# Mutating a minibinder against a thioredoxin-like fold protein

The binder covers a patchwork of helices and loops on a thioredoxin-like fold domain-containing protein from Eubacteriales. This surface mixes acidic side chains and an arginine with nonpolar patches and exposed backbone.

Target sequence: MEKIKKLILVFCVSLLIGCNQSNEAGLVYGDNNAEIEVVNYTSFQCPDCYELHNKLNSSLKKYIESGEIKFIEKPIDIIRFEFDDLIYKYMTDEQSKDFDFLTKIYETQNEWIVFNNQNDVIEFFSLGHNENKDNISDLKKITNEKQRLELEEVPTMYINGQKIANTITVEEFESKIEEILNAN

Starting minibinder, 69 residues: SEEEEEEELRRAFNAMMMAMLAAFMRAIDGSPNGSQRLDIDNTEEYEEFIEVLREMKREFLAELARRRQ

Folding the sequences together gives this model.
Amino acid sequence: MEKIKKLILVFCVSLLIGCNQSNEAGLVYGDNNAEIEVVNYTSFQCPDCYELHNKLNSSLKKYIESGEIKFIEKPIDIIRFEFDDLIYKYMTDEQSKDFDFLTKIYETQNEWIVFNNQNDVIEFFSLGHNENKDNISDLKKITNEKQRLELEEVPTMYINGQKIANTITVEEFESKIEEILNAN
Amino acid sequence: SEEEEEEELRRAFNAMMMAMLAAFMRAIDGSPNGSQRLDIDNTEEYEEFIEVLREMKREFLAELARRRQ
């Protein structure tokens, strides 16, 4: 049984690594060569997604800046959250690479979710004048990932292919990261 | 100072709005693990609640204006 569990774990990790080519869909932060990949399927308008980001943002930023993780934020298209697509599609390339901008999206959630129209959101964030074609392409890929993974909820976060609980504490999150770093 | 008090009120109001939104979303389609389910379309209920939040924000801004007088 122990050998079978190890084989399943290696297979699952290999599938995640092998299925995602160098052009990972979503907002990518940190070092592409990092040993640890953290993936978050999310919604900018979702309050539980804000709570997870707010809890982890300083820790994520630390590991992103140290080059110890690659963090990938993957916005999901959710019908009731129409501003999610608007923000993602109009983010400039510079904004799409700026982790502090991602934090701003979540930190100001209560301000922009009550806006009456799309132009107010665009102006609030100073988004681009044109749709970001790379982000539009990525949104389609992320939708296919949602279907393939049979995602049932947001946020859904993985560390090296292992799903983590949204109730995870910062201490538990950092302990998981450090355990992986020390094992190698 | 008056600016520090106003900023504190804004932070408290924003925290309250976030807590209300989270409680509402958990009530209509949440899970006990702090997540929103993808297989439920509660667009009408969501939009009605957003209008409640809009009204609360209008009332809050009116109160701030009264305090400046």

The binder's first helix lies across target P47, Y50 and N110. Its connecting loop runs along target E152 to V154, and its second helix covers target R80, F81 and V114. All structures and outcomes here are computed, and none is measured. Each mutant alters the binder and is compared with the reference, the best design so far, beginning with the starting sequence.

## Q36→Y + Y46→L

Problem: What happens with tyrosine in the loop and leucine in the second helix?

Solution: The mutant ranks lower and is set aside. Y36 reaches target I78, R80 and F81 but lacks glutamine's hydrogen bond to target D48. L46 still rests against target R80 and F81, without the hydroxyl that bonded to target Q45. Either mutation could be responsible.

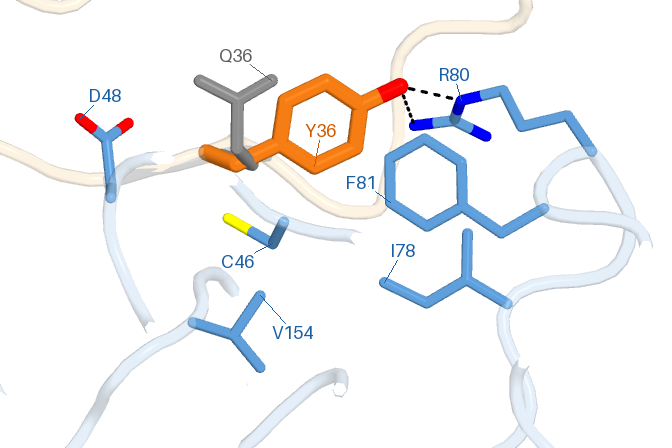
Q36→Y, with the old side chain gray, the new one orange, and target residues including D48, R80 and F81 blue. Throughout, dashed lines are the polar contacts of just the one model drawn; the text goes by what most predictions agree on, which may be fewer bonds.

## M17→K

Problem: How does lysine compare with methionine in the first helix?

Solution: It scores about level, so the reference stays. Nonpolar contact with target V114 gives way to a hydrogen bond with the backbone of target N110, apparently an even trade.

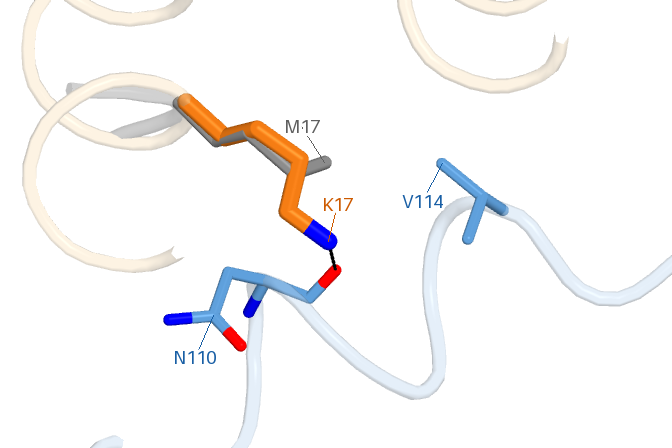
M17→K beside target N110 and V114.

## Y46→F

Problem: What follows from removing this hydroxyl in the second helix?

Solution: Predicted binding is essentially unchanged, and Y46 stays. Phenylalanine loses the hydrogen bond to target Q45 and packs against target F81 and I113 instead of R80 and F81. That hydrogen bond seems dispensable when an aromatic ring remains.

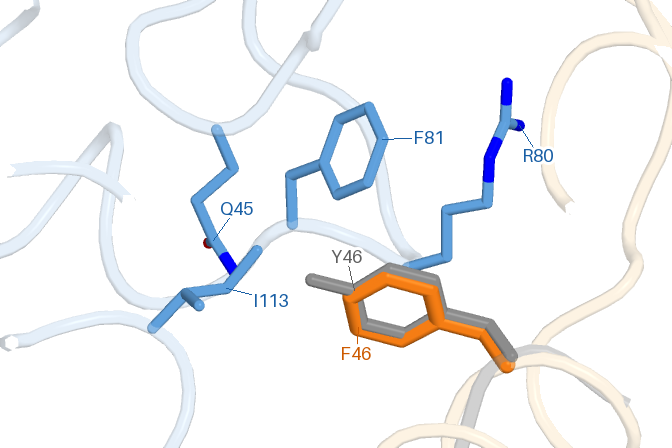
Y46→F among target Q45, R80, F81 and I113.

## Q36→R + I50→K

Problem: How do added positive charges in the loop and second helix fare?

Solution: The pair is computed to be unfavorable and is dropped. R36 makes a salt bridge with target D48, and K50 bonds to the backbone of target I113, a residue that isoleucine only grazed. The cost of drawing charged groups out of water may outweigh these gains.

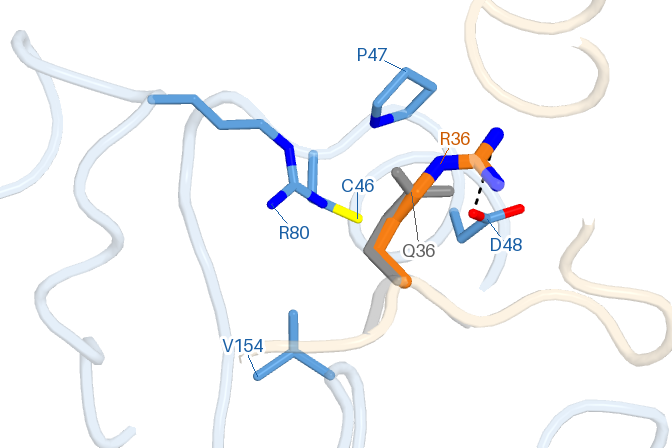
Q36→R near target C46, D48 and V154.

## M17→I + M18→Q

Problem: What if neighboring methionines in the first helix become isoleucine and glutamine?

Solution: The mutant scores above the reference and replaces it. Position 17 shifts its packing from target V114 to N110. Q18 stays against target Y50 and N110 and adds a hydrogen bond to target Q109. An amide plausibly suits this polar patch, though neither mutation is tested alone.

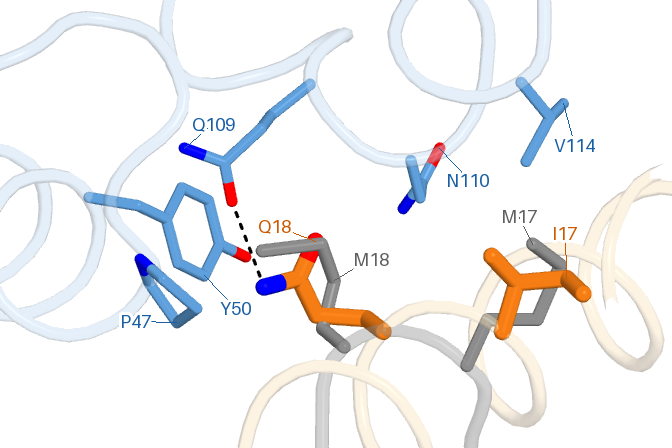
M17→I + M18→Q with target Y50, Q109, N110 and V114.

## L38→Q

Problem: What does a polar side chain do in place of this loop leucine?

Solution: It is predicted to weaken binding, so L38 stays. Glutamine keeps the backbone pairing with target E152, bonds to the backbone of target L151 and reaches target I76 and K146, but loses packing against target E153 and V154. The largely nonpolar pocket probably repays an amide poorly for the water it sheds.

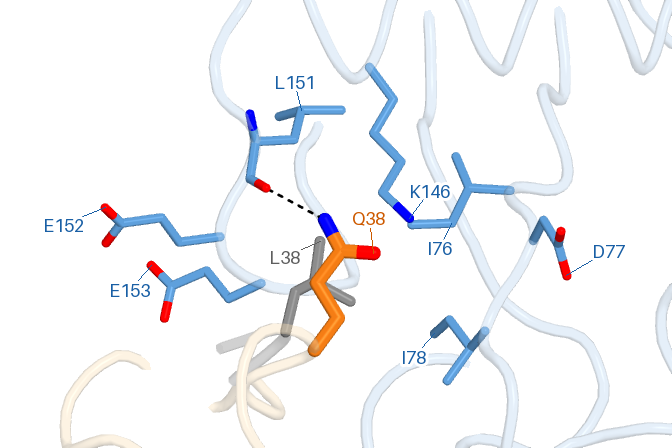
L38→Q among target I76, I78, K146 and L151.

## N42→H + L53→A

Problem: Where does a loop histidine combined with a second-helix alanine rank?

Solution: It ranks lower, and neither mutation is kept. Position 42 only brushes target R80 before and after. Alanine is too short to cover target V114 as leucine did, and binder K57 loses its contact there too. Uncovering this valine is the likelier cause, though it is not isolated.

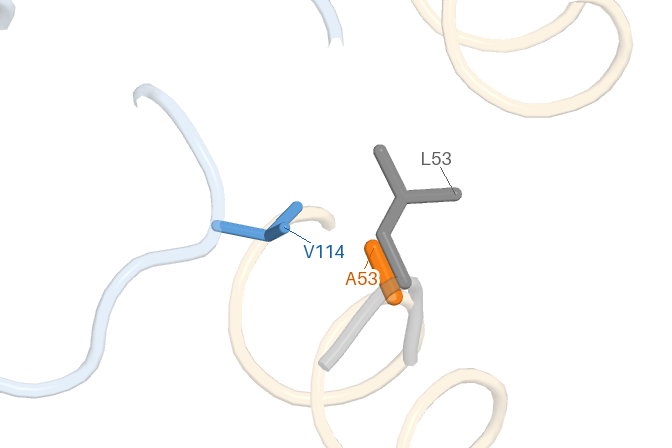
L53→A opposite target V114.

## L38→M

Problem: How does methionine do at this loop position?

Solution: The mutation is computed to be roughly neutral and is not adopted. Methionine preserves leucine's packing and the backbone bond to target E152, and also touches target I76 and K146. Elsewhere the loop gains hydrogen bonds while binder T43 loses contact with target R80. The pocket seems to accept either nonpolar side chain.

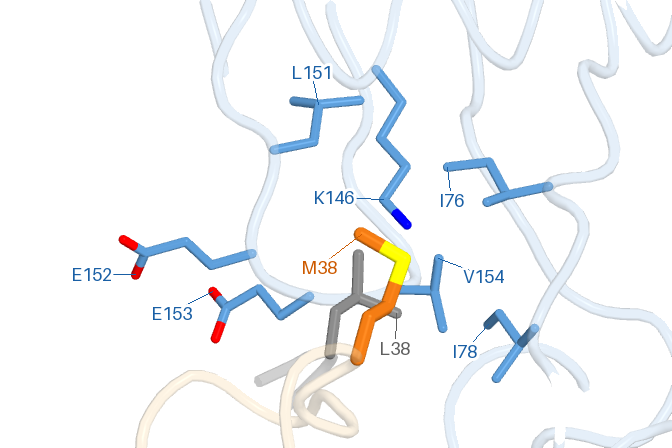
L38→M with target I76, I78, L151 and V154.

## L21→Y

Problem: What is the effect of exchanging leucine for tyrosine in the first helix?

Solution: This mutant is expected to be a stronger binder and becomes the reference. Tyrosine retains the packing against target P47 and I113, extends it to target Q109, and hydrogen-bonds to the backbone of target Q45. The ring appears to do leucine's nonpolar job while carrying a hydroxyl to a polar partner.

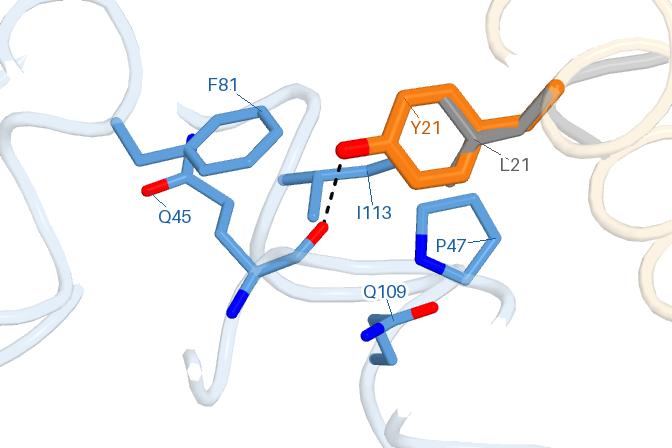
L21→Y among target Q45, P47, Q109 and I113.

## L38→M with Y21 present

Problem: How does the loop methionine fare in the updated reference?

Solution: Again the rank hardly moves, and leucine remains. Methionine touches the same target residues as before. Binder Q18 gains a hydrogen bond to target N110, while the backbone of binder N14 loses its own.

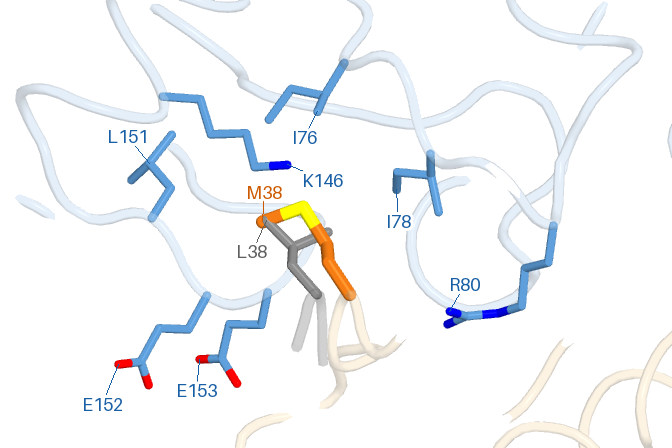
L38→M near target I76, I78, K146 and E152.

## S35→H + Q36→Y

Problem: What comes of placing adjacent rings in the loop?

Solution: The pair scores below the reference and is discarded. H35 keeps serine's contacts and adds a hydrogen bond to target N166. Y36 again trades the bond to target D48 for contacts around target R80. Both mutants containing Y36 rank lower, which casts suspicion on it without proving the case.

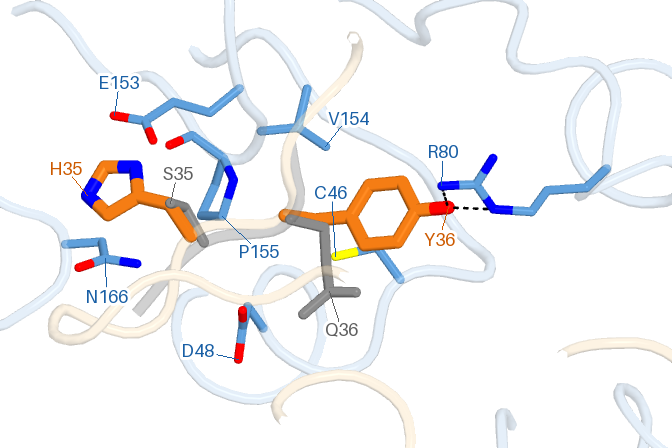
S35→H + Q36→Y with target D48, R80, E153 and N166.

## M25→Q + S35→K

Problem: What happens with glutamine in the first helix and lysine in the loop?

Solution: The mutant ranks far lower, and the reference stands. Q25 stays against target P47 and F81 but leaves target R80. K35 replaces serine's hydrogen bond to target E153 with a salt bridge, and binder Q36 loses its bond to target D48. A polar group on a nonpolar patch and a disturbed loop could both contribute.

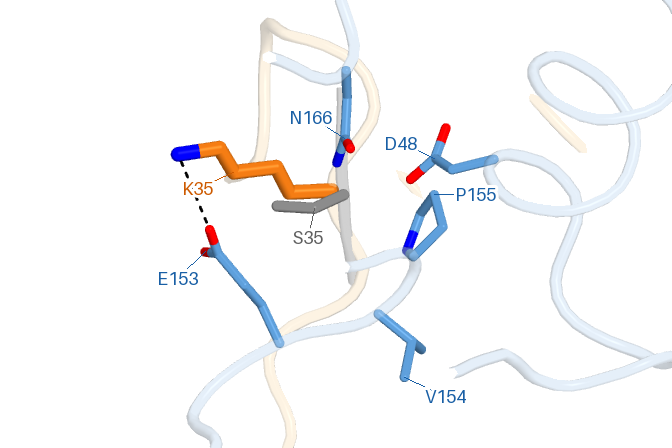
S35→K near target D48, E153 and N166.

## A22→T + D29→T

Problem: How do two threonines in the first helix affect the design?

Solution: Together they are predicted to strengthen binding, and both enter the reference. T22 packs against target P47, which alanine scarcely reached, and binder Q18 gains a hydrogen bond to target N110. T29 gives up the salt bridge to target R80, and binder R26 loses its bridge to target E51. A closer fit may outweigh these losses, but the credit cannot be divided between the mutations.

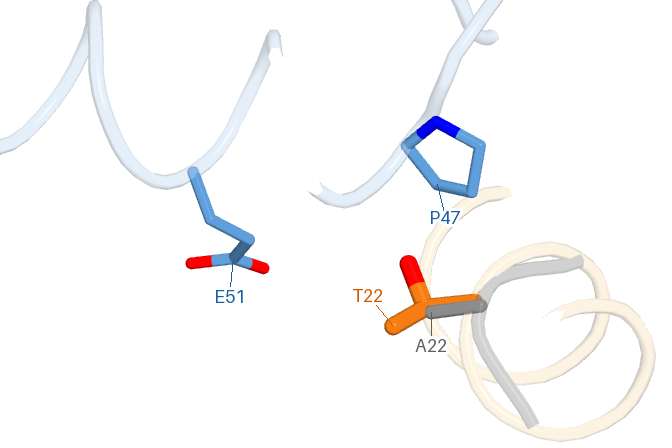
A22→T beside target P47 and E51.

## Y21→W + Q36→V

Problem: What results from a larger ring in the first helix and a branched residue in the loop?

Solution: A weaker binder is expected, so neither is retained. W21 still bonds to the backbone of target Q45 and packs against target P47 and I113. V36 keeps the backbone pairing with target V154, but its side chain cannot hydrogen-bond to target D48. Binder N33 and R54 also lose hydrogen bonds, leaving several possible causes.

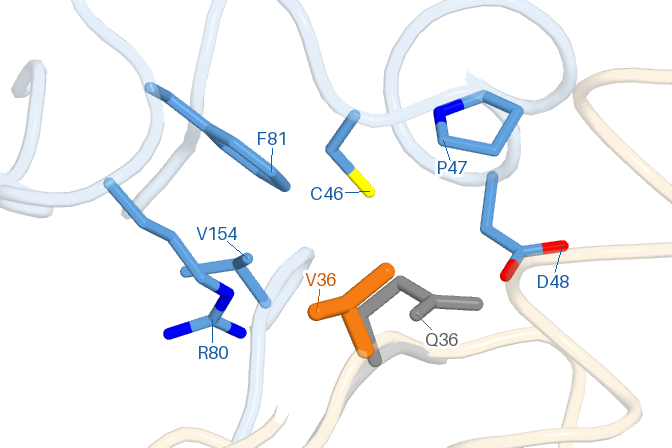
Q36→V with target C46, D48 and V154.

## Q36→R

Problem: What does the loop arginine do by itself?

Solution: It scores below the reference, and Q36 stays. Despite a salt bridge to target D48, it loses the packing against target C46 and D48 and the backbone pairing with target V154. Binder N33 and G34 also lose their backbone bonds to target N166. The longer side chain probably fits this site less well than glutamine.

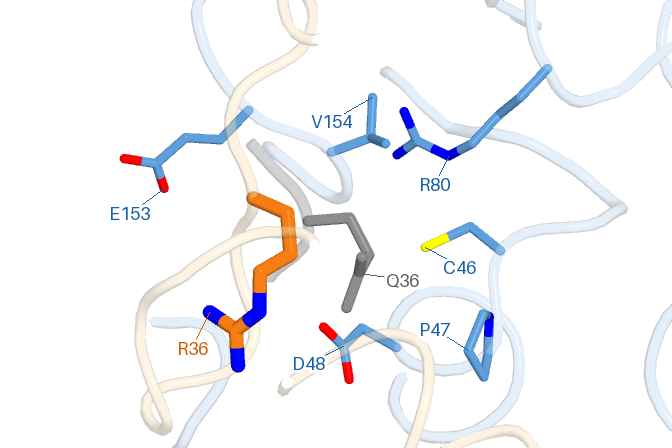
Q36→R among target C46, D48, E153 and V154.

## T22→M + K57→R

Problem: How does a larger side chain in each helix fare?

Solution: The mutant ranks about the same and is not carried forward. M22 extends its packing from target P47 to E51, and R57 from target V114 to F115. Meanwhile binder Q18 loses its hydrogen bonds to target Q109 and N110, perhaps cancelling the gains.

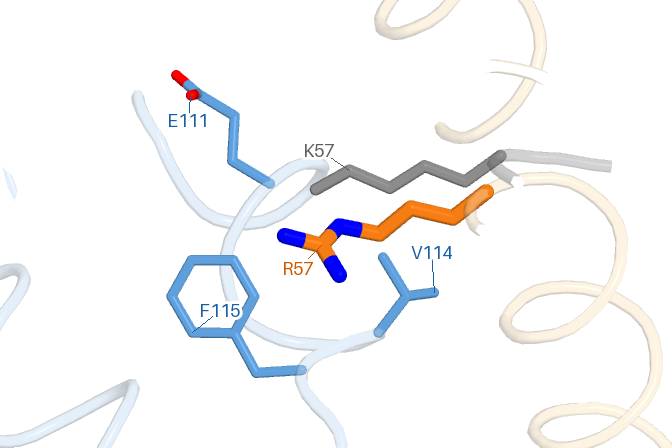
K57→R beside target E111, V114 and F115.

## R54→K

Problem: What happens when one basic residue replaces another in the second helix?

Solution: Little change in binding is predicted, and R54 remains. Lysine still leans on target V114 but loses arginine's hydrogen bonds to target N116 and the backbone of target V114 and F115. Those bonds appear to add little net benefit.

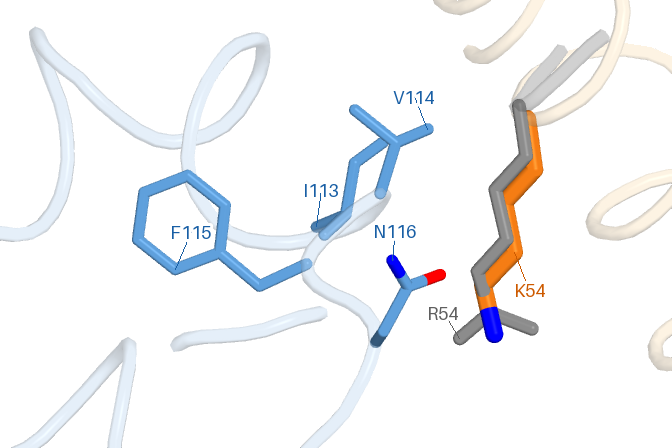
R54→K with target V114, F115 and N116.

## N33→T + Q36→H

Problem: How does the loop respond to threonine and histidine?

Solution: The combination is computed to be unfavorable and is left behind. Binder positions 33 and 34 lose their backbone bonds to target N166. H36 keeps the pairing with target V154 but hydrogen-bonds to target R80 instead of D48. Either mutation might loosen the loop's hold.

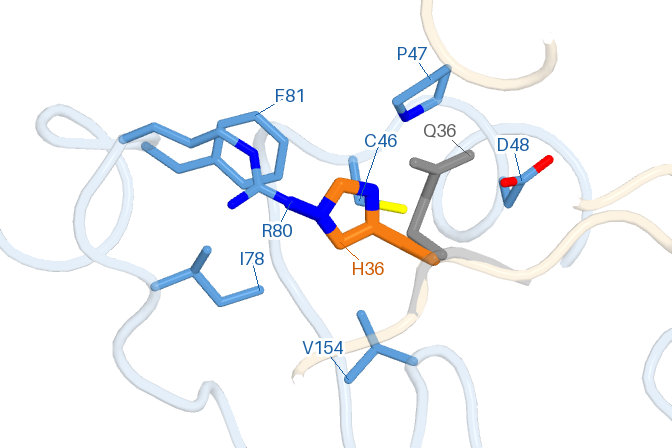
Q36→H among target C46, D48, R80, F81 and V154.

## The resulting design

The best design carries M17→I + M18→Q + L21→Y + A22→T + D29→T. It ranks far higher than the start, and its interface is predicted with confidence.

Final sequence: SEEEEEEELRRAFNAMIQAMYTAFMRAITGSPNGSQRLDIDNTEEYEEFIEVLREMKREFLAELARRRQ

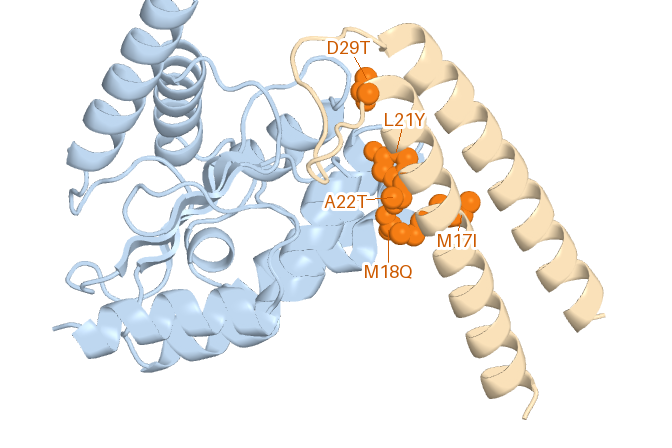
The whole final complex, with the target pale blue, the binder pale orange, and side chains that differ from the start as orange spheres.

## What this target wants from a binder

On the binder's first helix, the predictions favor tyrosine at 21, combining packing on target P47 and I113 with a hydrogen bond to the target backbone. They also favor I17 with Q18 near target N110, and T22 with T29, each supported only as a pair.

In the loop, they favor glutamine at 36, which bonds to target D48 while its backbone pairs with target V154. Every mutant replacing it ranks lower, although only arginine is tested alone. Binder position 38 prefers nonpolar leucine or methionine to glutamine.

On the second helix, tyrosine or phenylalanine serves at 46, and arginine or lysine at 54. Paired mutations suggest, less firmly, keeping binder L53 over target V114, binder M25 against target P47 and F81, and a small serine at binder position 35.

The predictions argue against crowding binder positions 35 and 36 with rings or long basic side chains, and against putting amides on nonpolar patches. An added salt bridge is a poor guide here, and the fit of the side chain appears to matter more.